# Side-chain swaps in a minibinder for a pyridoxamine 5'-phosphate oxidase family protein

The target is a bacterial pyridoxamine 5'-phosphate oxidase family protein.

Target sequence: MIHLTQEMRERINNALANRTPCILATASATGEPSLGYKGSMMVFDDEHLAYWERARLGLLEHIEQNPKITVLYSDLAARVHWRFQGGATVYKTGRFREQIMARTIQAELDRDPERKGYGVVLRVPGAQRLWGGDAR

Starting binder: SNDGPISEEEAKELLEKAAASTDPEEALRYIEELKRRSPPGSDFFLIAADGRLQIRMEMGEEFDFDQ

Every structure and outcome here is computed, and nothing has been measured in the lab.

1. What does E61Q do to the starting design? Glu61 sits in a binder loop and only grazes the target's Arg19. Prediction: the swap is deleterious. Gln61 grazes the same arginine, so the contacts show no clear cause, though a negative charge near Arg19 may be useful even without a salt bridge. The starting design stays.

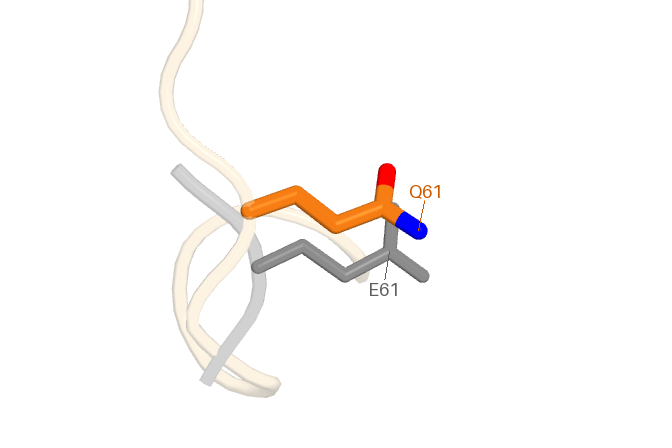
E61Q, with the old side chain in gray and the new in orange; target residues are blue in these close-ups, but none is near enough to draw here. These views use one predicted model apiece and draw its polar contacts as dashes; only those that persist from model to model count as bonds in the text.

2. What about E16K? Glu16, in the binder's first helix, lies against the target's Arg79 and forms a salt bridge with it. Prediction: the mutant binds much more weakly, and the calculation cannot place it on the target with confidence. The likely reason is that lysine turns an attraction between opposite charges into a repulsion.

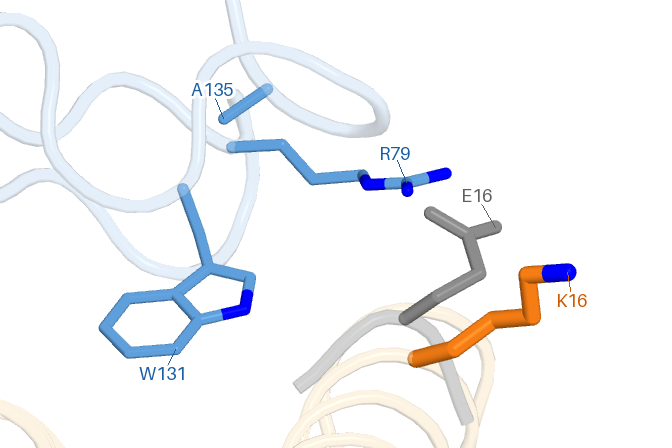
E16K with the target's Arg79, Trp131 and Ala135.

3. How does F65L fare? Phe65, in the binder's C-terminal tail, rests on the target's Leu16, Pro21 and Tyr37. Prediction: it is strongly disfavored, with no reliable model of the complex. Leucine is hydrophobic too, but it probably cannot cover this patch as a broad, flat ring does.

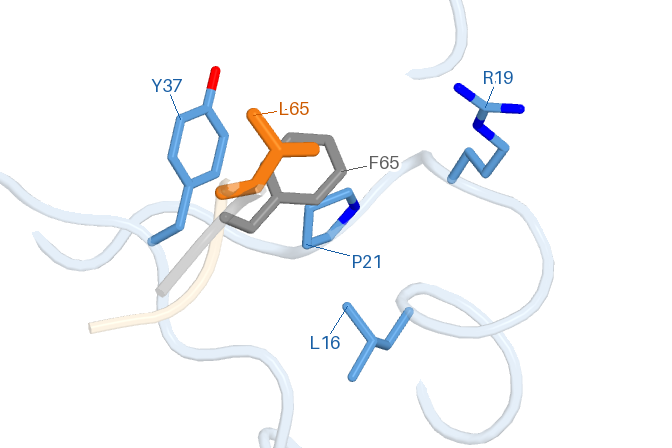
F65L with the target's Leu16, Arg19, Pro21 and Tyr37.

4. What happens with I47L/F65I? Ile47, in the binder's third helix, contacts the target's Leu72, His81 and Leu130, while Phe65 covers the patch around Pro21. Prediction: the pair scores far below the starting design, and its placement is uncertain. Losing the ring at 65 may be enough to explain this, as in mutant 3, so Leu47 cannot be judged separately.

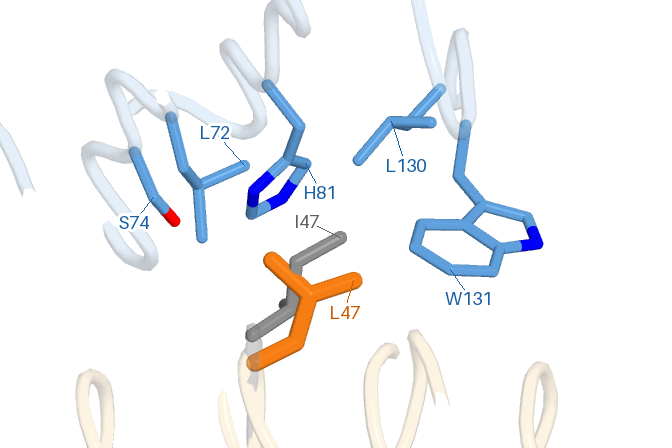
I47L with the target's Leu72, Ser74, His81, Leu130 and Trp131.

5. What does E16Y/L46F bring? The binder's Glu16 pairs with the target's Arg79, and Leu46 in the third helix brushes the target's Leu35 and Leu72. Prediction: the swaps are expected to hurt badly, leaving no trustworthy binding arrangement. Tyrosine, like lysine earlier, removes the negative charge facing Arg79. That is a plausible cause, although the bulkier Phe46 could also contribute.

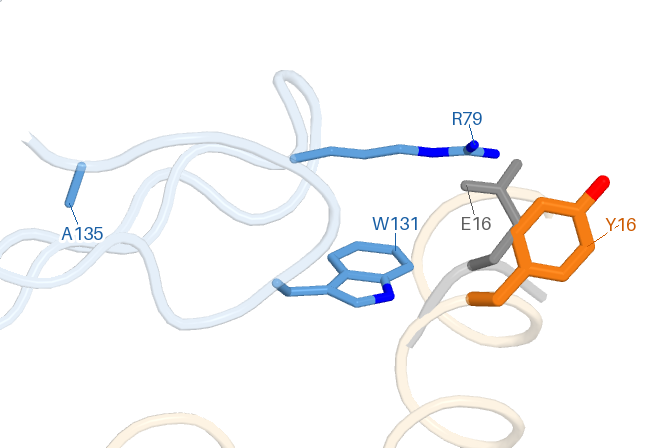
E16Y with the target's Arg79, Trp131 and Ala135.

6. How does L53V compare? Leu53, in the binder's third helix, leans on the target's Tyr37. Prediction: the mutant binds more tightly and becomes the best design so far. Val53 hardly reaches Tyr37, and the binder's Ile47 trades its contact with the target's Leu130 for one with Trp131. A shorter side chain may let the helix settle differently, but the contacts offer no firm explanation.

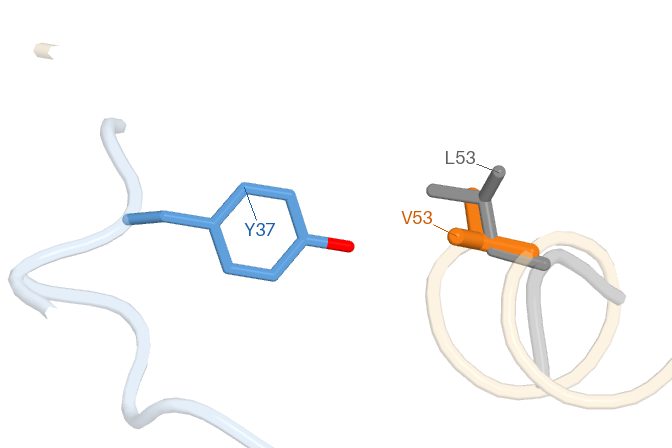
L53V with the target's Tyr37.

7. With Val53 in place, what does D50L do? Asp50, midway along the binder's third helix, touches the target's Ile23 and Tyr37 and hydrogen-bonds to the tyrosine. Prediction: it scores below the best design so far. Leu50 gives up the hydrogen bond while extending its contacts to the target's Leu72 and Ser74. Elsewhere, the binder's Leu15 and Leu46 gain packing, but Asp66 loses its salt bridge to the target's Arg111 and Glu16 no longer packs against Arg79. The extra bulk may shift the binder at the expense of its charged contacts.

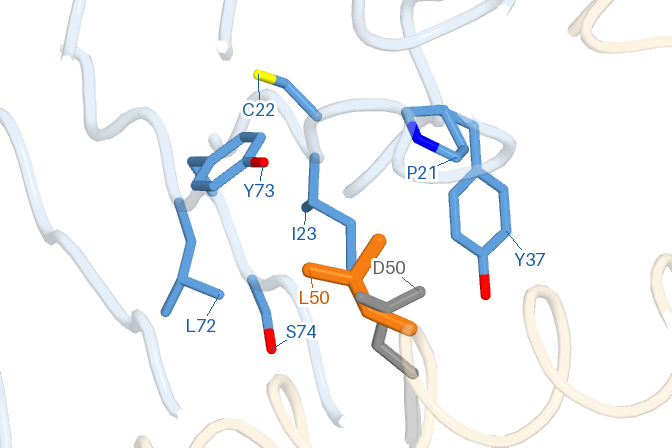
D50L with nearby target residues, including Ile23, Tyr37, Leu72 and Ser74.

8. What is the effect of L15F/I47W? Leu15, in the binder's first helix, meets the target's His81, and Ile47 sits against His81, Leu72 and Trp131. Prediction: the combination is highly deleterious, and no dependable complex emerges. Both swaps put larger rings beside the same histidine, so crowding is a reasonable guess, with either or both responsible.

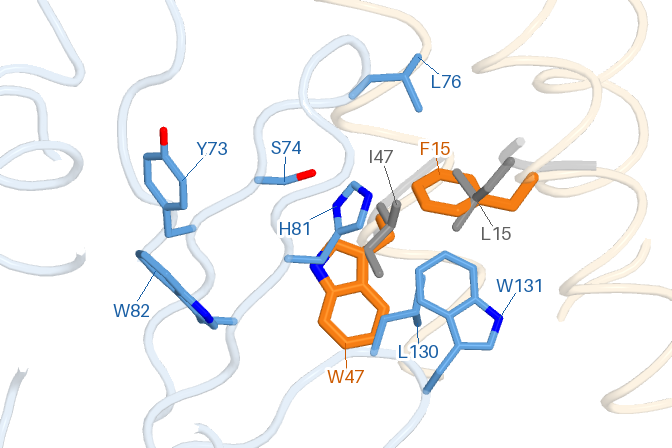
L15F/I47W with nearby target residues, including Leu76, His81, Leu130 and Trp131.

9. Where does A20H/I55L land? The binder's Ala20, in the first helix, skims the target's Arg79, and Ile55, in the third, lies on the target's Leu76. Prediction: it lands far below the best design so far. Both new side chains keep those contacts, but packing is lost between the binder's Glu16 and Arg79, and between its Ala19 and Leu76. The first helix seems to sit less snugly, though neither swap can be singled out.

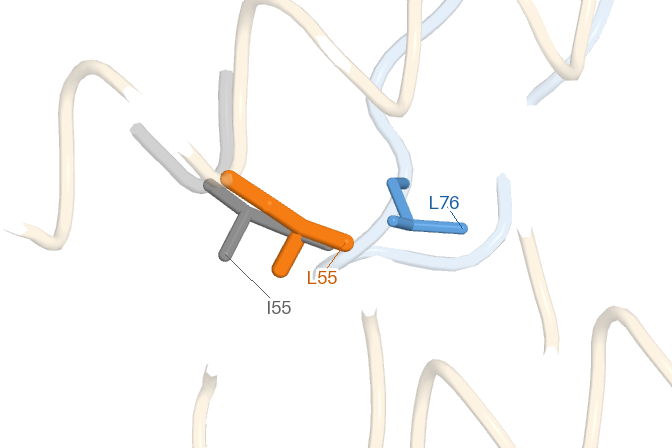
I55L with the target's Leu76.

10. What does M57E change? Met57, late in the binder's third helix, lies alongside the target's Arg19. Prediction: the swap is beneficial, and Glu57 is carried forward with Val53. The glutamate forms a salt bridge with Arg19, which also gains a hydrogen bond from the backbone of the binder's Phe63 and contact with Phe65. The binder's Glu16 loses packing against Arg79. The new charge pair probably holds Arg19 where the tail can gather around it.

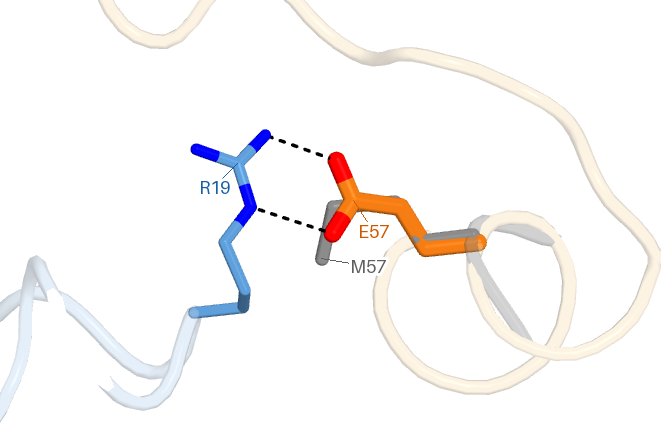
M57E with the target's Arg19.

11. How does L15F/F44L perform? The binder's Leu15 now touches the target's Leu76, His81 and Trp131, and Phe44, in the third helix, also meets Trp131. Prediction: the mutant binds far more weakly. All these contacts persist, Phe15 adds the target's Arg79, and the binder's Ala11 reaches Trp131, so the contacts do not account for the drop. Both mutants containing Phe15 score poorly, but each carries a second swap.

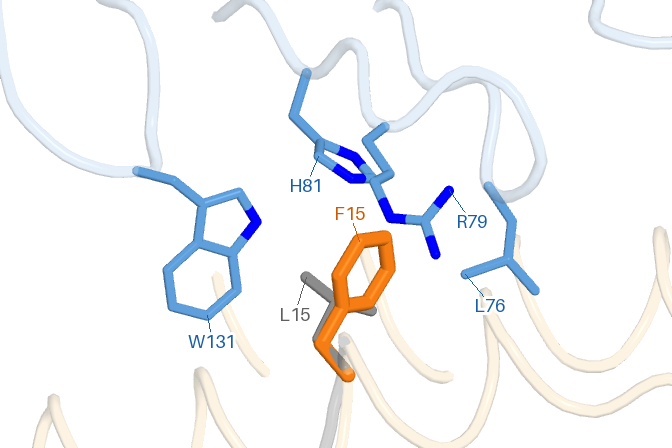
L15F with the target's Leu76, Arg79, His81 and Trp131.

12. And K12Y/L15I? Lys12, in the binder's first helix, rests on the target's Trp131, while Leu15 spans Leu76, His81 and Trp131. Prediction: the calculation disfavors the pair. Tyr12 keeps Trp131, touches the target's Leu130 and hydrogen-bonds to its backbone. Ile15 retains only Trp131, however, and the binder's Ile47 loses the target's Leu72. Thinner hydrophobic packing may outweigh the new bond, though the two swaps are not separated.

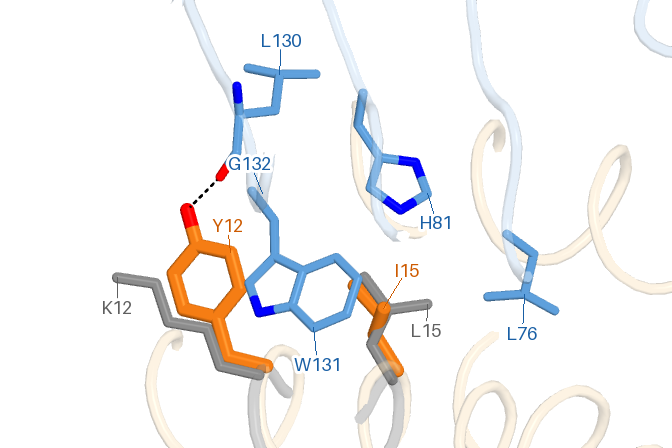
K12Y/L15I with the target's Leu76, His81, Leu130, Trp131 and Gly132.

13. What comes of A20S/D50A? The binder's Ala20 is at the fringe of the target's Arg79, and Asp50 touches the target's Ile23 and hydrogen-bonds to Tyr37. Prediction: the mutant scores above the best design so far, and both swaps are kept. Ser20 stays at the fringe, Ala50 only brushes Ile23, Tyr37 and Ser74, and the binder's Gln54 gains contact with the target's Thr20. The hydrogen bond from Asp50 thus appears dispensable. Alanine may avoid burying a charge without adding the bulk of the leucine in mutant 7, but Ser20 could also be behind the gain.

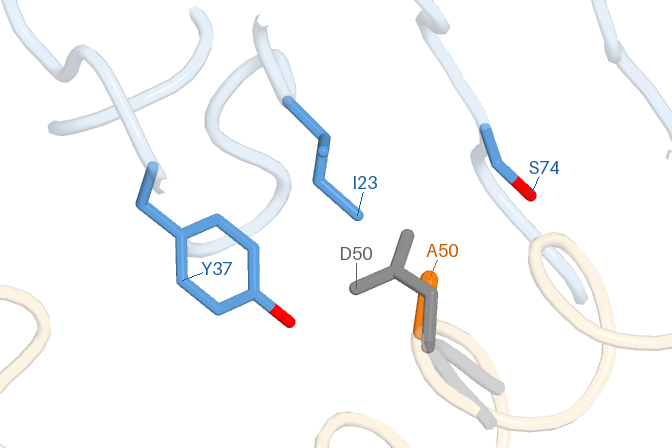
D50A with the target's Ile23, Tyr37 and Ser74.

14. What does F63L do? Phe63, in the binder's tail, hydrogen-bonds through its backbone to the target's Arg19. Prediction: the swap is expected to hurt considerably. Leu63 has no lasting contact with the target. Leucine has the same backbone atoms, so the ring presumably helps hold the tail in a shape that presents them to Arg19.

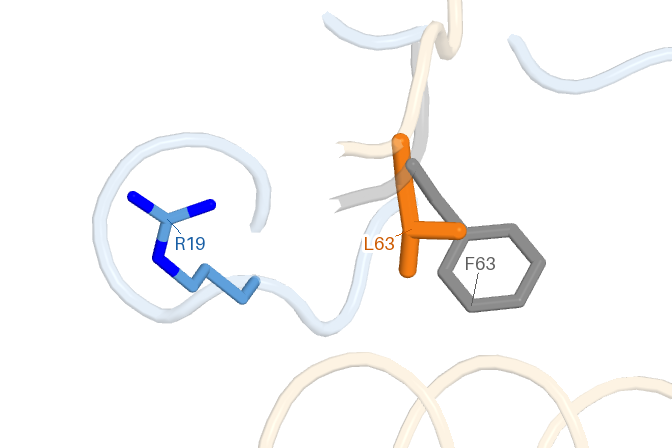
F63L with the target's Arg19.

15. How about G41L? Gly41, in the loop before the binder's third helix, makes no consistent contact with the target. Prediction: the swap is neutral and is not kept. Leu41 reaches the target's Pro33 and Leu35, but this packing at the rim may be worth little, or may be offset by losing a glycine suited to the turn.

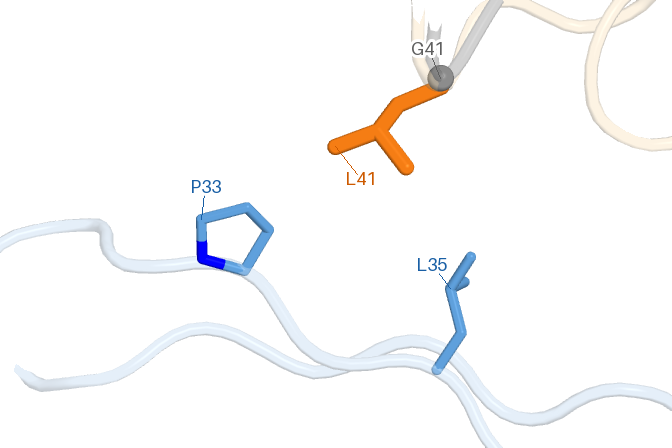
G41L with the target's Pro33 and Leu35.

16. What is the result of K12Y/E57M? The binder's Lys12 lies on the target's Trp131, and Glu57 forms a salt bridge with the target's Arg19. Prediction: the mutant binds much more weakly and is dropped. Tyr12 still touches Trp131, and Met57 touches Arg19 without a charge pair. The binder's Phe63 and Phe65 both lose Arg19, and Asp43 loses packing on the target's Arg83, although Asp66 gains a salt bridge to Lys38 and a backbone hydrogen bond to Tyr37. The losses at Arg19 mirror the gains in mutant 10, which points to the missing glutamate, though Tyr12 may add to the damage.

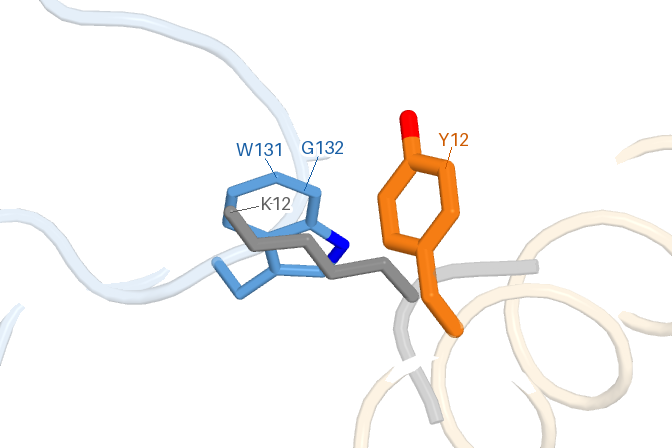
K12Y with the target's Trp131 and Gly132.

The best design overall is mutant 13, which carries A20S/D50A/L53V/M57E. It is predicted to bind much more tightly than the starting design, and its interface is modelled with confidence.

Final binder: SNDGPISEEEAKELLEKAASSTDPEEALRYIEELKRRSPPGSDFFLIAAAGRVQIREEMGEEFDFDQ

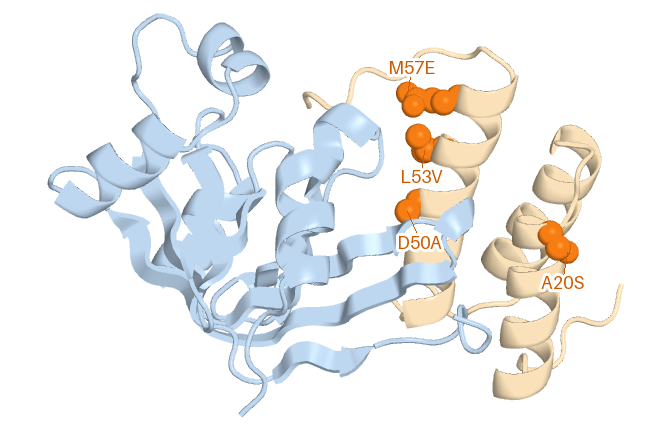
The final complex, with the target in pale blue, the binder in pale orange and the side chains that differ from the start as orange spheres.

What does this target want from a binder? The predictions favor acidic side chains facing its arginines. The binder's Glu16 pairs with Arg79, Glu57 with Arg19, Asp43 with Arg83, Asp64 with Arg111, and Asp66 with Arg54 and Arg111. Single swaps support the glutamates at 16 and 57, and also the nearby Glu61, while these aspartates are untested.

The calculation also favors keeping the hydrophobic fit. The binder's Leu15, Ala19, Ile31 and Ile55 surround the target's Leu76, and Ile47 meets Leu72, His81 and Leu130. Several binder residues, including Lys12, Leu15 and Phe44, cover Trp131, while Gln54 hydrogen-bonds to the target's backbone at Ser74 and Leu76. In the tail, phenylalanine is preferred at both 63 and 65, the latter lying on the target's Arg19, Pro21 and Tyr37. Smaller side chains seem to suit the helix facing Tyr37: valine at 53 and, less certainly, alanine at 50.

The predictions argue against removing the charges at 16, 57 and 61, replacing either tail ring with leucine, or putting leucine at 50. Larger rings at 15 and 47 also look risky, though they appear only in double mutants. Extra contacts alone are a poor guide here, since several mutants gain them and score no higher.